# Nanobody mutations at the surface of TmlT

The nanobody covers a surface of TmlT, a protein from Gammaproteobacteria, made mostly of β-strands and their adjoining loops. It meets this surface with CDR2, CDR3 and part of its framework. Every structure and binding effect described here is computed, and none is measured.

Target sequence: MTLAQGNYHIAISAEQLTDGQSMALKINGYNILLCKFDDQYYAFKNSCPHQSRPMTNAKVKAGKLICPMHGAQFSLSDGASMGSLTNRPLTRYEILVDNNAVHIKLPNEIESVSC

Starting nanobody: EVQLLESGGGEVQPGGSLRLSCAASGFTFSNNAMSWYRQAPGKQREWVSTIRVDGGTTYAESVKGRFTISRDNAKNTLYLQMSSLRAEDTAVYYCAAHVQSEVYFGGQTSEITVYWGQGTLVTVKP

Structure prediction before any mutation:
Amino acid sequence: MTLAQGNYHIAISAEQLTDGQSMALKINGYNILLCKFDDQYYAFKNSCPHQSRPMTNAKVKAGKLICPMHGAQFSLSDGASMGSLTNRPLTRYEILVDNNAVHIKLPNEIESVSC
Amino acid sequence: EVQLLESGGGEVQPGGSLRLSCAASGFTFSNNAMSWYRQAPGKQREWVSTIRVDGGTTYAESVKGRFTISRDNAKNTLYLQMSSLRAEDTAVYYCAAHVQSEVYFGGQTSEITVYWGQGTLVTVKP
């Protein structure tokens, strides 16, 4: 099982986010929107593809993320746009949840040692 | 400035044990989560374990049951007790601090900056 391999960073305790809620977080320069729906966690770049605005306080309903600026909708499962305001998907980050902690996989900054 | 200094690496036989230490300074140690990461030759860095402020711990599946993360807030020191070591545990082990700043952006919750030590080499002989 390779799910635990990679550059995972601690984000929050699982109880800090309730179902239907989103939370904005910046980790090591990456702007992230964490979402919880149906007891599953999702992480996206916190920039709406519609106008590159933050999606802080975005609502999560019926498997969709709803951008608060103009209501652009995106699928939680793959980030795909579900409306007419943009055809660009959300950027997704992989998540690991274990022992009441949510981790997010970010690019590996140490791999630059080869340069 | 944040400084992290790892120690305790070395060569061991399979099944052996090592205890890694990380001396931390330049931030409030007890207020921030701490982690261990490792990087084997030719591979990307991978997360090993995290200990949270409340004492809660998490482990990568590959080390669960064999490694124990702990901290001593009075000494500003993070530890990794490694047991039942295997050849695939050979890597440079890095201490990491997840330093949370109280930065306000009109309702933003928090910012986490990750600081890294320089690493300590663990070699498990074939």

Numbering is sequential along each chain and follows no antibody scheme. In the starting design, framework Trp47 lies against target Tyr8, Leu96 and His103, CDR2 meets the stretch from target Asp98 to His103, and CDR3 runs alongside target Lys26 to Asn28. Each trial mutates the running best, which at first is the starting design.

## 1. Ile112Gln

Ile112Gln renders the binder far less potent at binding the target, as predicted. In CDR3, Ile112 forms backbone hydrogen bonds with target Lys26 and Asn28 and rests its side chain on target Ile27. With glutamine, the binder has no reliable placement. A polar amide is probably a poor partner for this hydrophobic spot, and the starting design remains the running best.

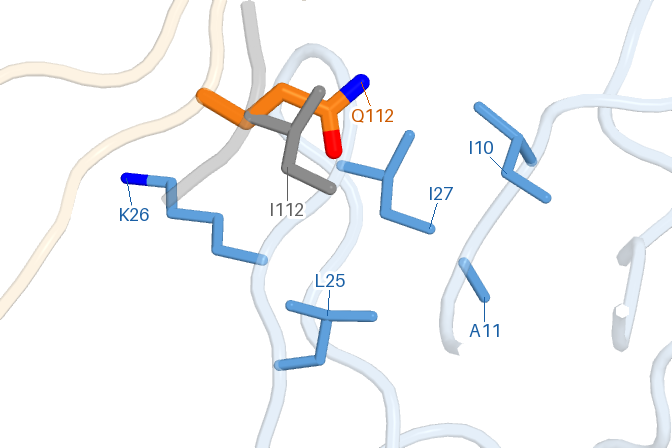
Ile112Gln is laid onto the earlier pose, with the old side chain in gray, the new one in orange and target residues, including Ala11, Lys26 and Ile27, in blue. Throughout, dashed lines are the polar contacts of just the one model drawn; only those that persist from model to model count as bonds in the text.

## 2. Ile112Val

Under Ile112Val, predicted affinity for the target goes down sharply. Valine is hydrophobic and β-branched like isoleucine, yet no convincing complex emerges. Being one carbon shorter, it may fail to fill the space beside target Ile27, which suggests that reach matters here as well as hydrophobicity. Ile112 stays.

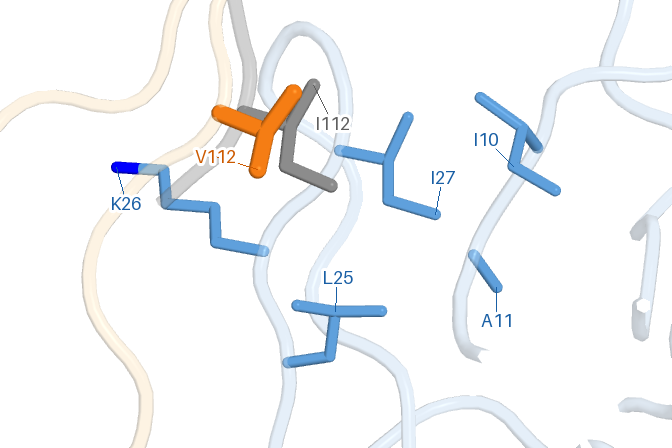
Ile112Val is overlaid on the earlier pose beside target Ala11, Leu25 and Ile27.

## 3. Thr58Lys/Thr109Ile

Thr58Lys/Thr109Ile, within the binding loops, strongly disfavors predicted binding. Thr58 in CDR2 touches target Asp98 and His103 and hydrogen-bonds to the histidine, whereas Thr109 in CDR3 has no consistent partner. The double mutant cannot be placed with confidence. Disruption at position 58 is plausible, but the trial does not separate the mutations, and both are dropped.

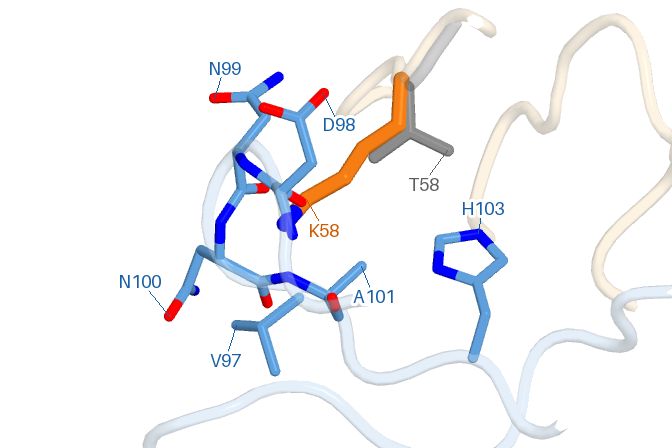
Thr58Lys is superimposed on the earlier pose near target Asp98, Asn99 and His103.

## 4. Thr58Arg

Thr58Arg is predicted to render the binder much less potent. The threonine's contacts with target Asp98 and His103 give way to an uncertain binding mode. Although the aspartate might seem to invite a positive charge, it already forms a salt bridge with binder Lys64, and a long cationic side chain may not fit beside the histidine. The running best is unchanged.

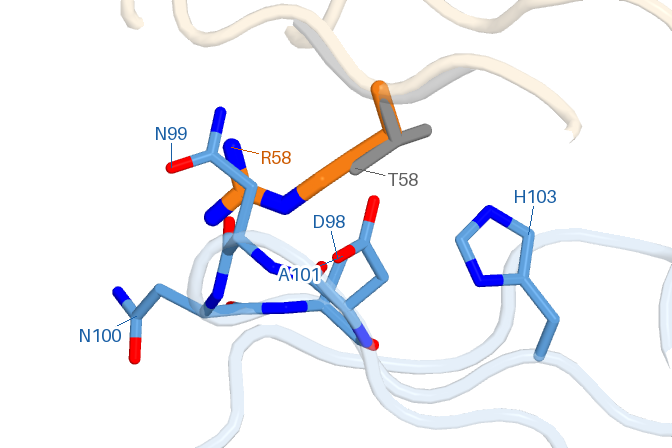
Thr58Arg is laid onto the earlier pose beside target Asp98, Ala101 and His103.

## 5. Arg52Lys

Under Arg52Lys, computed affinity falls steeply. Arg52 in CDR2 hydrogen-bonds to the backbone of target Asn99 and leans on target Ala101, while the lysine variant finds no dependable pose. Since the charge is conserved, the reach and hydrogen-bonding geometry of the guanidinium group are probably what count. Arg52 is retained.

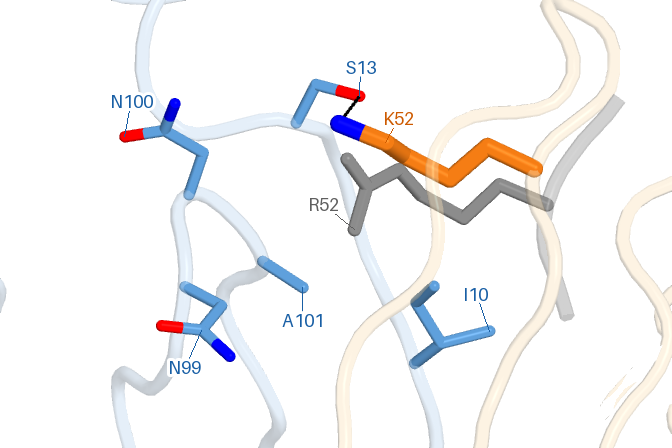
Arg52Lys is shown with target Asn99, Asn100 and Ala101.

## 6. Glu111Gln

Glu111Gln within CDR3 heavily disfavors modelled binding. Binder Glu111 lies against target Lys26, and with glutamine there the complex is no longer well defined. The mutation keeps the shape but removes the negative charge, so attraction to the lysine may matter even though no salt bridge is modelled. It is not carried forward.

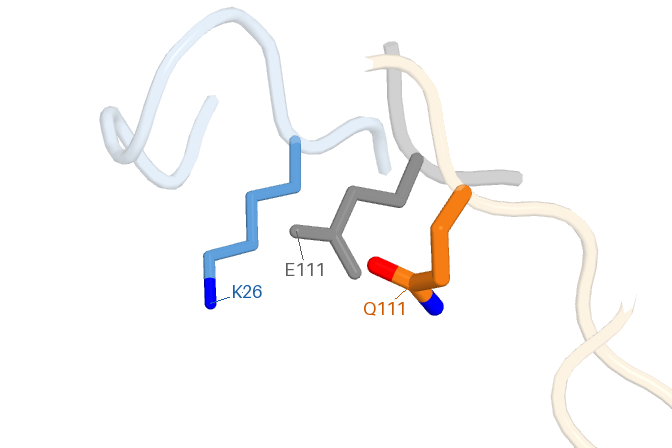
Glu111Gln is overlaid on the earlier pose next to target Lys26.

## 7. Glu111Trp

Glu111Trp renders the binder far less potent in the prediction. An indole ring could in principle lie along target Lys26, where the glutamate sits, but no credible pose results. Both replacements remove the charge, which supports a preference for an acidic residue, and bulk may add to the cost here. The glutamate stays.

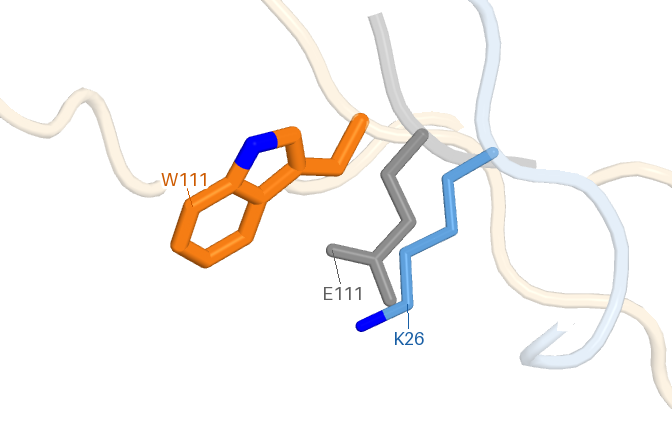
Glu111Trp is superimposed on the earlier pose beside target Lys26.

## 8. Thr50Ile/Ser110Met

Under Thr50Ile/Ser110Met, expected affinity drops a long way. Thr50 in CDR2 touches target Ile10, and Ser110 in CDR3 pairs its backbone with that of target Lys26. The variant has no settled position on the target. Either larger side chain might crowd its surroundings, but neither is tested alone, and both are discarded.

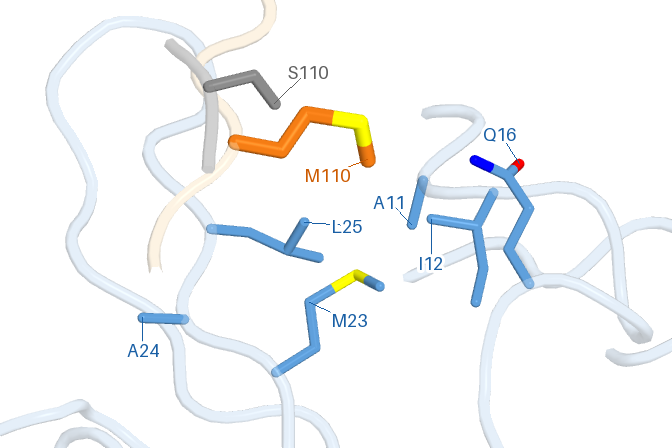
Ser110Met is shown near target Ile12, Ala24 and Leu25.

## 9. Val53Ser

Val53Ser within CDR2 favors predicted binding. Neither valine nor serine holds a lasting contact with the target. Elsewhere, binder Tyr37 gains a hydrogen bond to target His9, and binder Gln44 now touches target Gln5 and hydrogen-bonds to target Asn108, while binder Trp116 loses contact with His9.

Serine may suit a solvent-facing position or let the loop settle differently, but no local contact explains the gain. This variant becomes the running best.

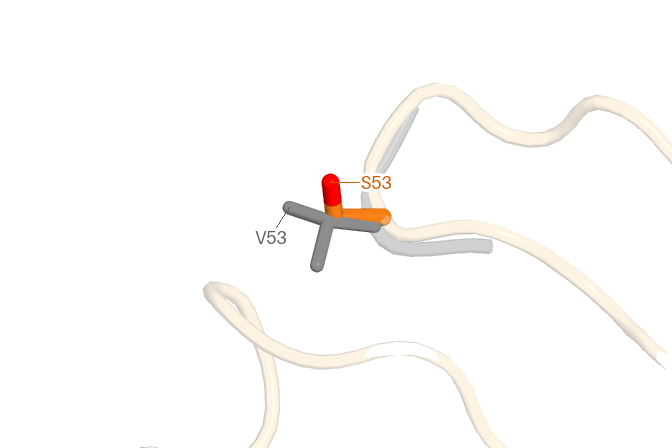
Val53Ser is shown with no target residue close enough to draw.

## 10. Thr58Asn/Phe105Arg

Thr58Asn/Phe105Arg is predicted to render the binder more potent. Asn58 still touches target His103, but gives up the threonine's hydrogen bond to it and bonds to the backbone of target Asp98. Binder Thr50 now supplies a hydrogen bond to His103. In CDR3, position 105 has no regular target contact before or after.

A compact, neutral amide seems to suit the site where arginine fares poorly, although Arg105 may contribute indirectly and the credit cannot be divided. Both mutations join Val53Ser in the running best.

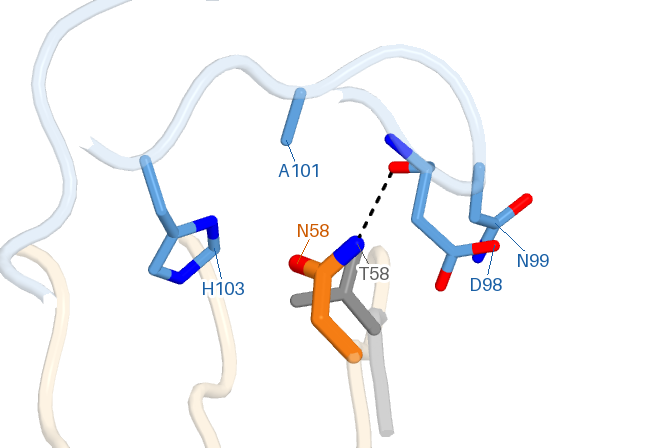
Thr58Asn is shown with target Asp98, Asn99, Ala101 and His103.

## 11. Arg52Leu/Val114Ala

Under Arg52Leu/Val114Ala, modelled affinity goes down greatly. Leucine cannot reproduce the hydrogen bond from Arg52 to the backbone of target Asn99. In CDR3, Val114 touches target Asn28 and bonds to it through the binder's backbone, and alanine offers less surface for that contact. The variant cannot be positioned reliably, and either change could be responsible. Neither is kept.

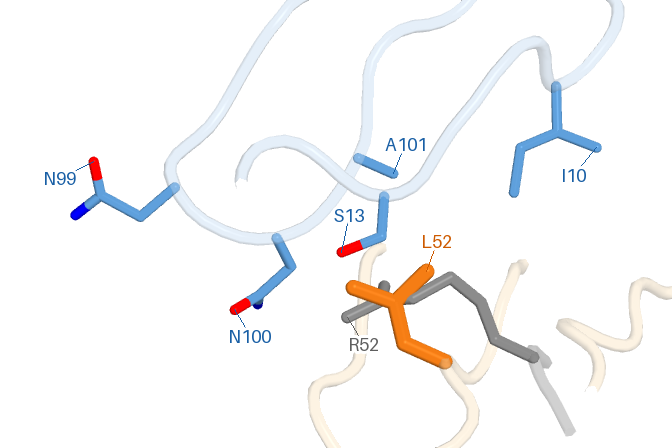
Arg52Leu is shown near target Ile10, Asn99 and Ala101.

## 12. Ser110Leu

Ser110Leu within CDR3 favors computed binding. Leucine keeps the backbone pairing with target Lys26, extends it to target Ala24 and lays its side chain against target Leu25. This hydrophobic contact probably steadies CDR3 along the target strand. It also shows that the position can accept a larger residue, though methionine's part in trial 8 remains unresolved.

In the framework, Tyr37 shifts its packing from target Asn7 to Tyr8, Arg45 gains hydrogen bonds to target Asn7 and Asn108, and Gln44 loses its bond to Asn108. Ser110Leu enters the running best.

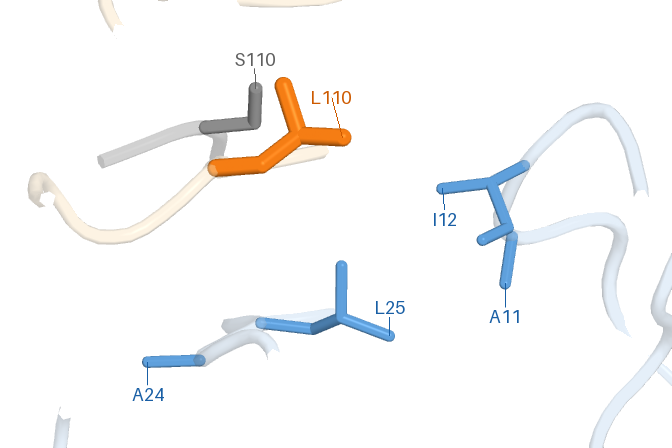
Ser110Leu is shown with target Ala11, Ile12, Ala24 and Leu25.

## 13. Thr113Ile

Thr113Ile is expected to render the binder less potent. Thr113 in CDR3 only grazes target Asn28, and isoleucine makes no sustained contact. Binder Asn58 gains a hydrogen bond to target Asp98, but binder Arg45 loses its bonds to target Asn7 and Asn108, and binder Tyr104 leaves target Met23. These scattered changes suggest a shift in how the binder sits, with no clear local cause. Thr113 stays.

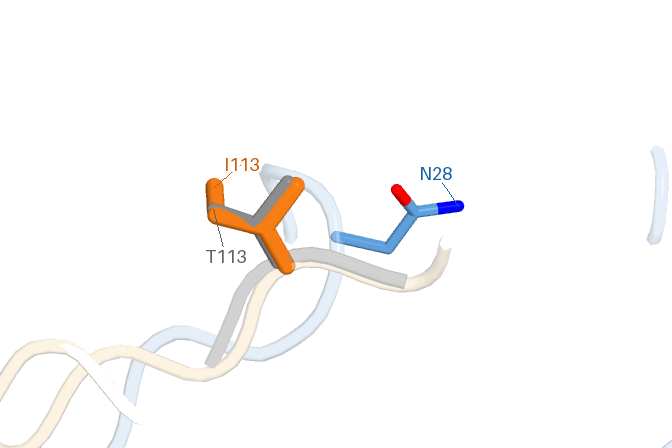
Thr113Ile is shown beside target Asn28.

## 14. His98Ala

Under His98Ala, predicted affinity declines sharply. His98 in CDR3 rests against target Ile10, which alanine hardly reaches. Hydrogen bonds also disappear between binder Tyr37 and target His9, and between binder Arg45 and target Asn7 and Asn108. Removing the ring probably leaves a gap that loosens the framework contacts as well. The histidine is retained.

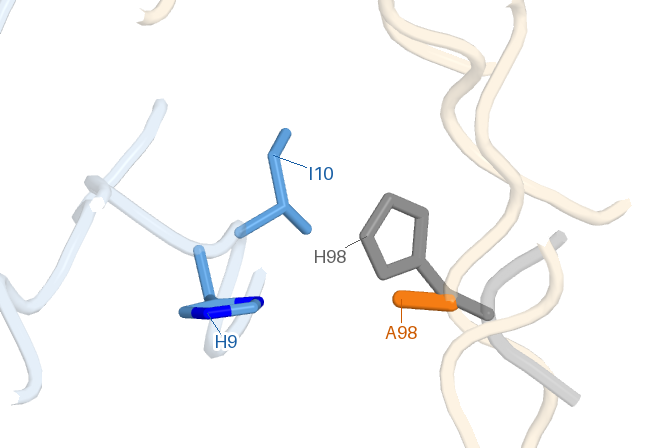
His98Ala is shown with target His9 and Ile10.

## 15. Gly107Tyr

Gly107Tyr within CDR3 disfavors predicted binding. Glycine just brushes target Thr56 and Asn57, and tyrosine finds no stable partner. Binder Tyr37 moves from target Tyr8 back to Asn7, and binder Gln44 regains its bond to target Asn108. Binder Arg45 trades its bonds to Asn7 and Asn108 for one from its backbone to Asn7. The loop may need glycine's flexibility, though the contacts do not establish this. The mutation is dropped.

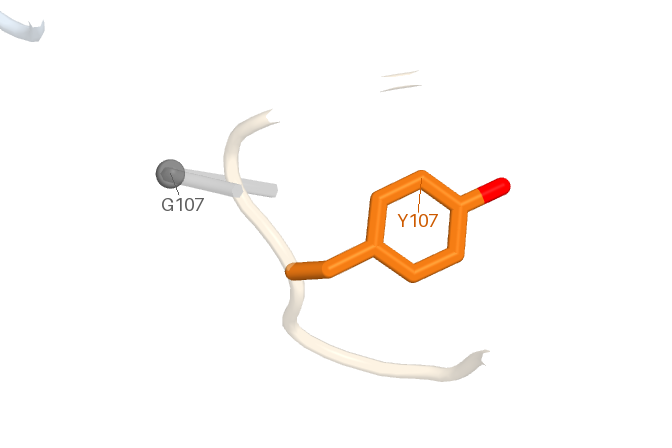
Gly107Tyr is shown with the old binder laid onto the new pose and no target residue near enough to draw.

## The final design

The overall best is the variant from trial 12, Val53Ser/Thr58Asn/Phe105Arg/Ser110Leu. Its predicted binding is far better than that of the starting design, and its interface is modelled with confidence.

Final sequence: EVQLLESGGGEVQPGGSLRLSCAASGFTFSNNAMSWYRQAPGKQREWVSTIRSDGGTNYAESVKGRFTISRDNAKNTLYLQMSSLRAEDTAVYYCAAHVQSEVYRGGQTLEITVYWGQGTLVTVKP

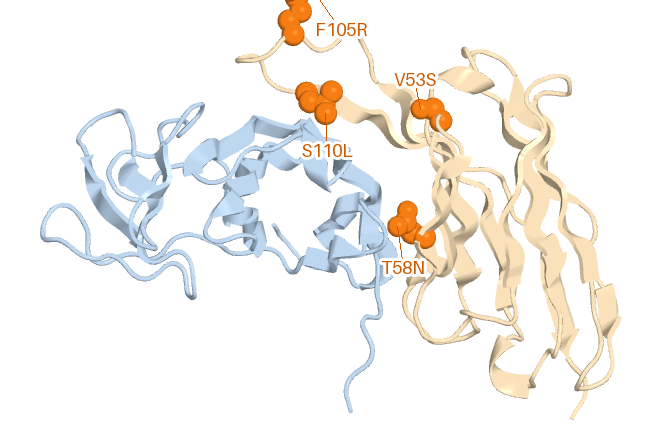
The final complex shows the target in pale blue and the binder in pale orange, with side chains that differ from the start as orange spheres.

## What TmlT wants from a binder

The predictions favor a CDR3 that pairs its backbone with target Ala24, Lys26 and Asn28. Along that stretch they favor leucine at binder position 110 against target Leu25, glutamate at 111 beside target Lys26, and isoleucine at 112 against target Ala11 and Ile27. Binder His98 supplies a ring to cover target Ile10.

In CDR2 they favor arginine at 52, reaching the backbone of target Asn99, and a compact, neutral polar residue at 58 beside target Asp98 and His103. Serine is preferred to valine at 53 despite having no direct partner. Framework Tyr37, Arg45, Trp47 and Lys64 also carry the modelled interface, although no trial varies them.

The predictions weigh against a shorter or polar residue at binder position 112, loss of the acid at 111, lysine at 52, a long cationic side chain at 58 and truncation at 98. They also disfavor, less severely, tyrosine at 107 and isoleucine at 113, where added bulk finds nothing to hold.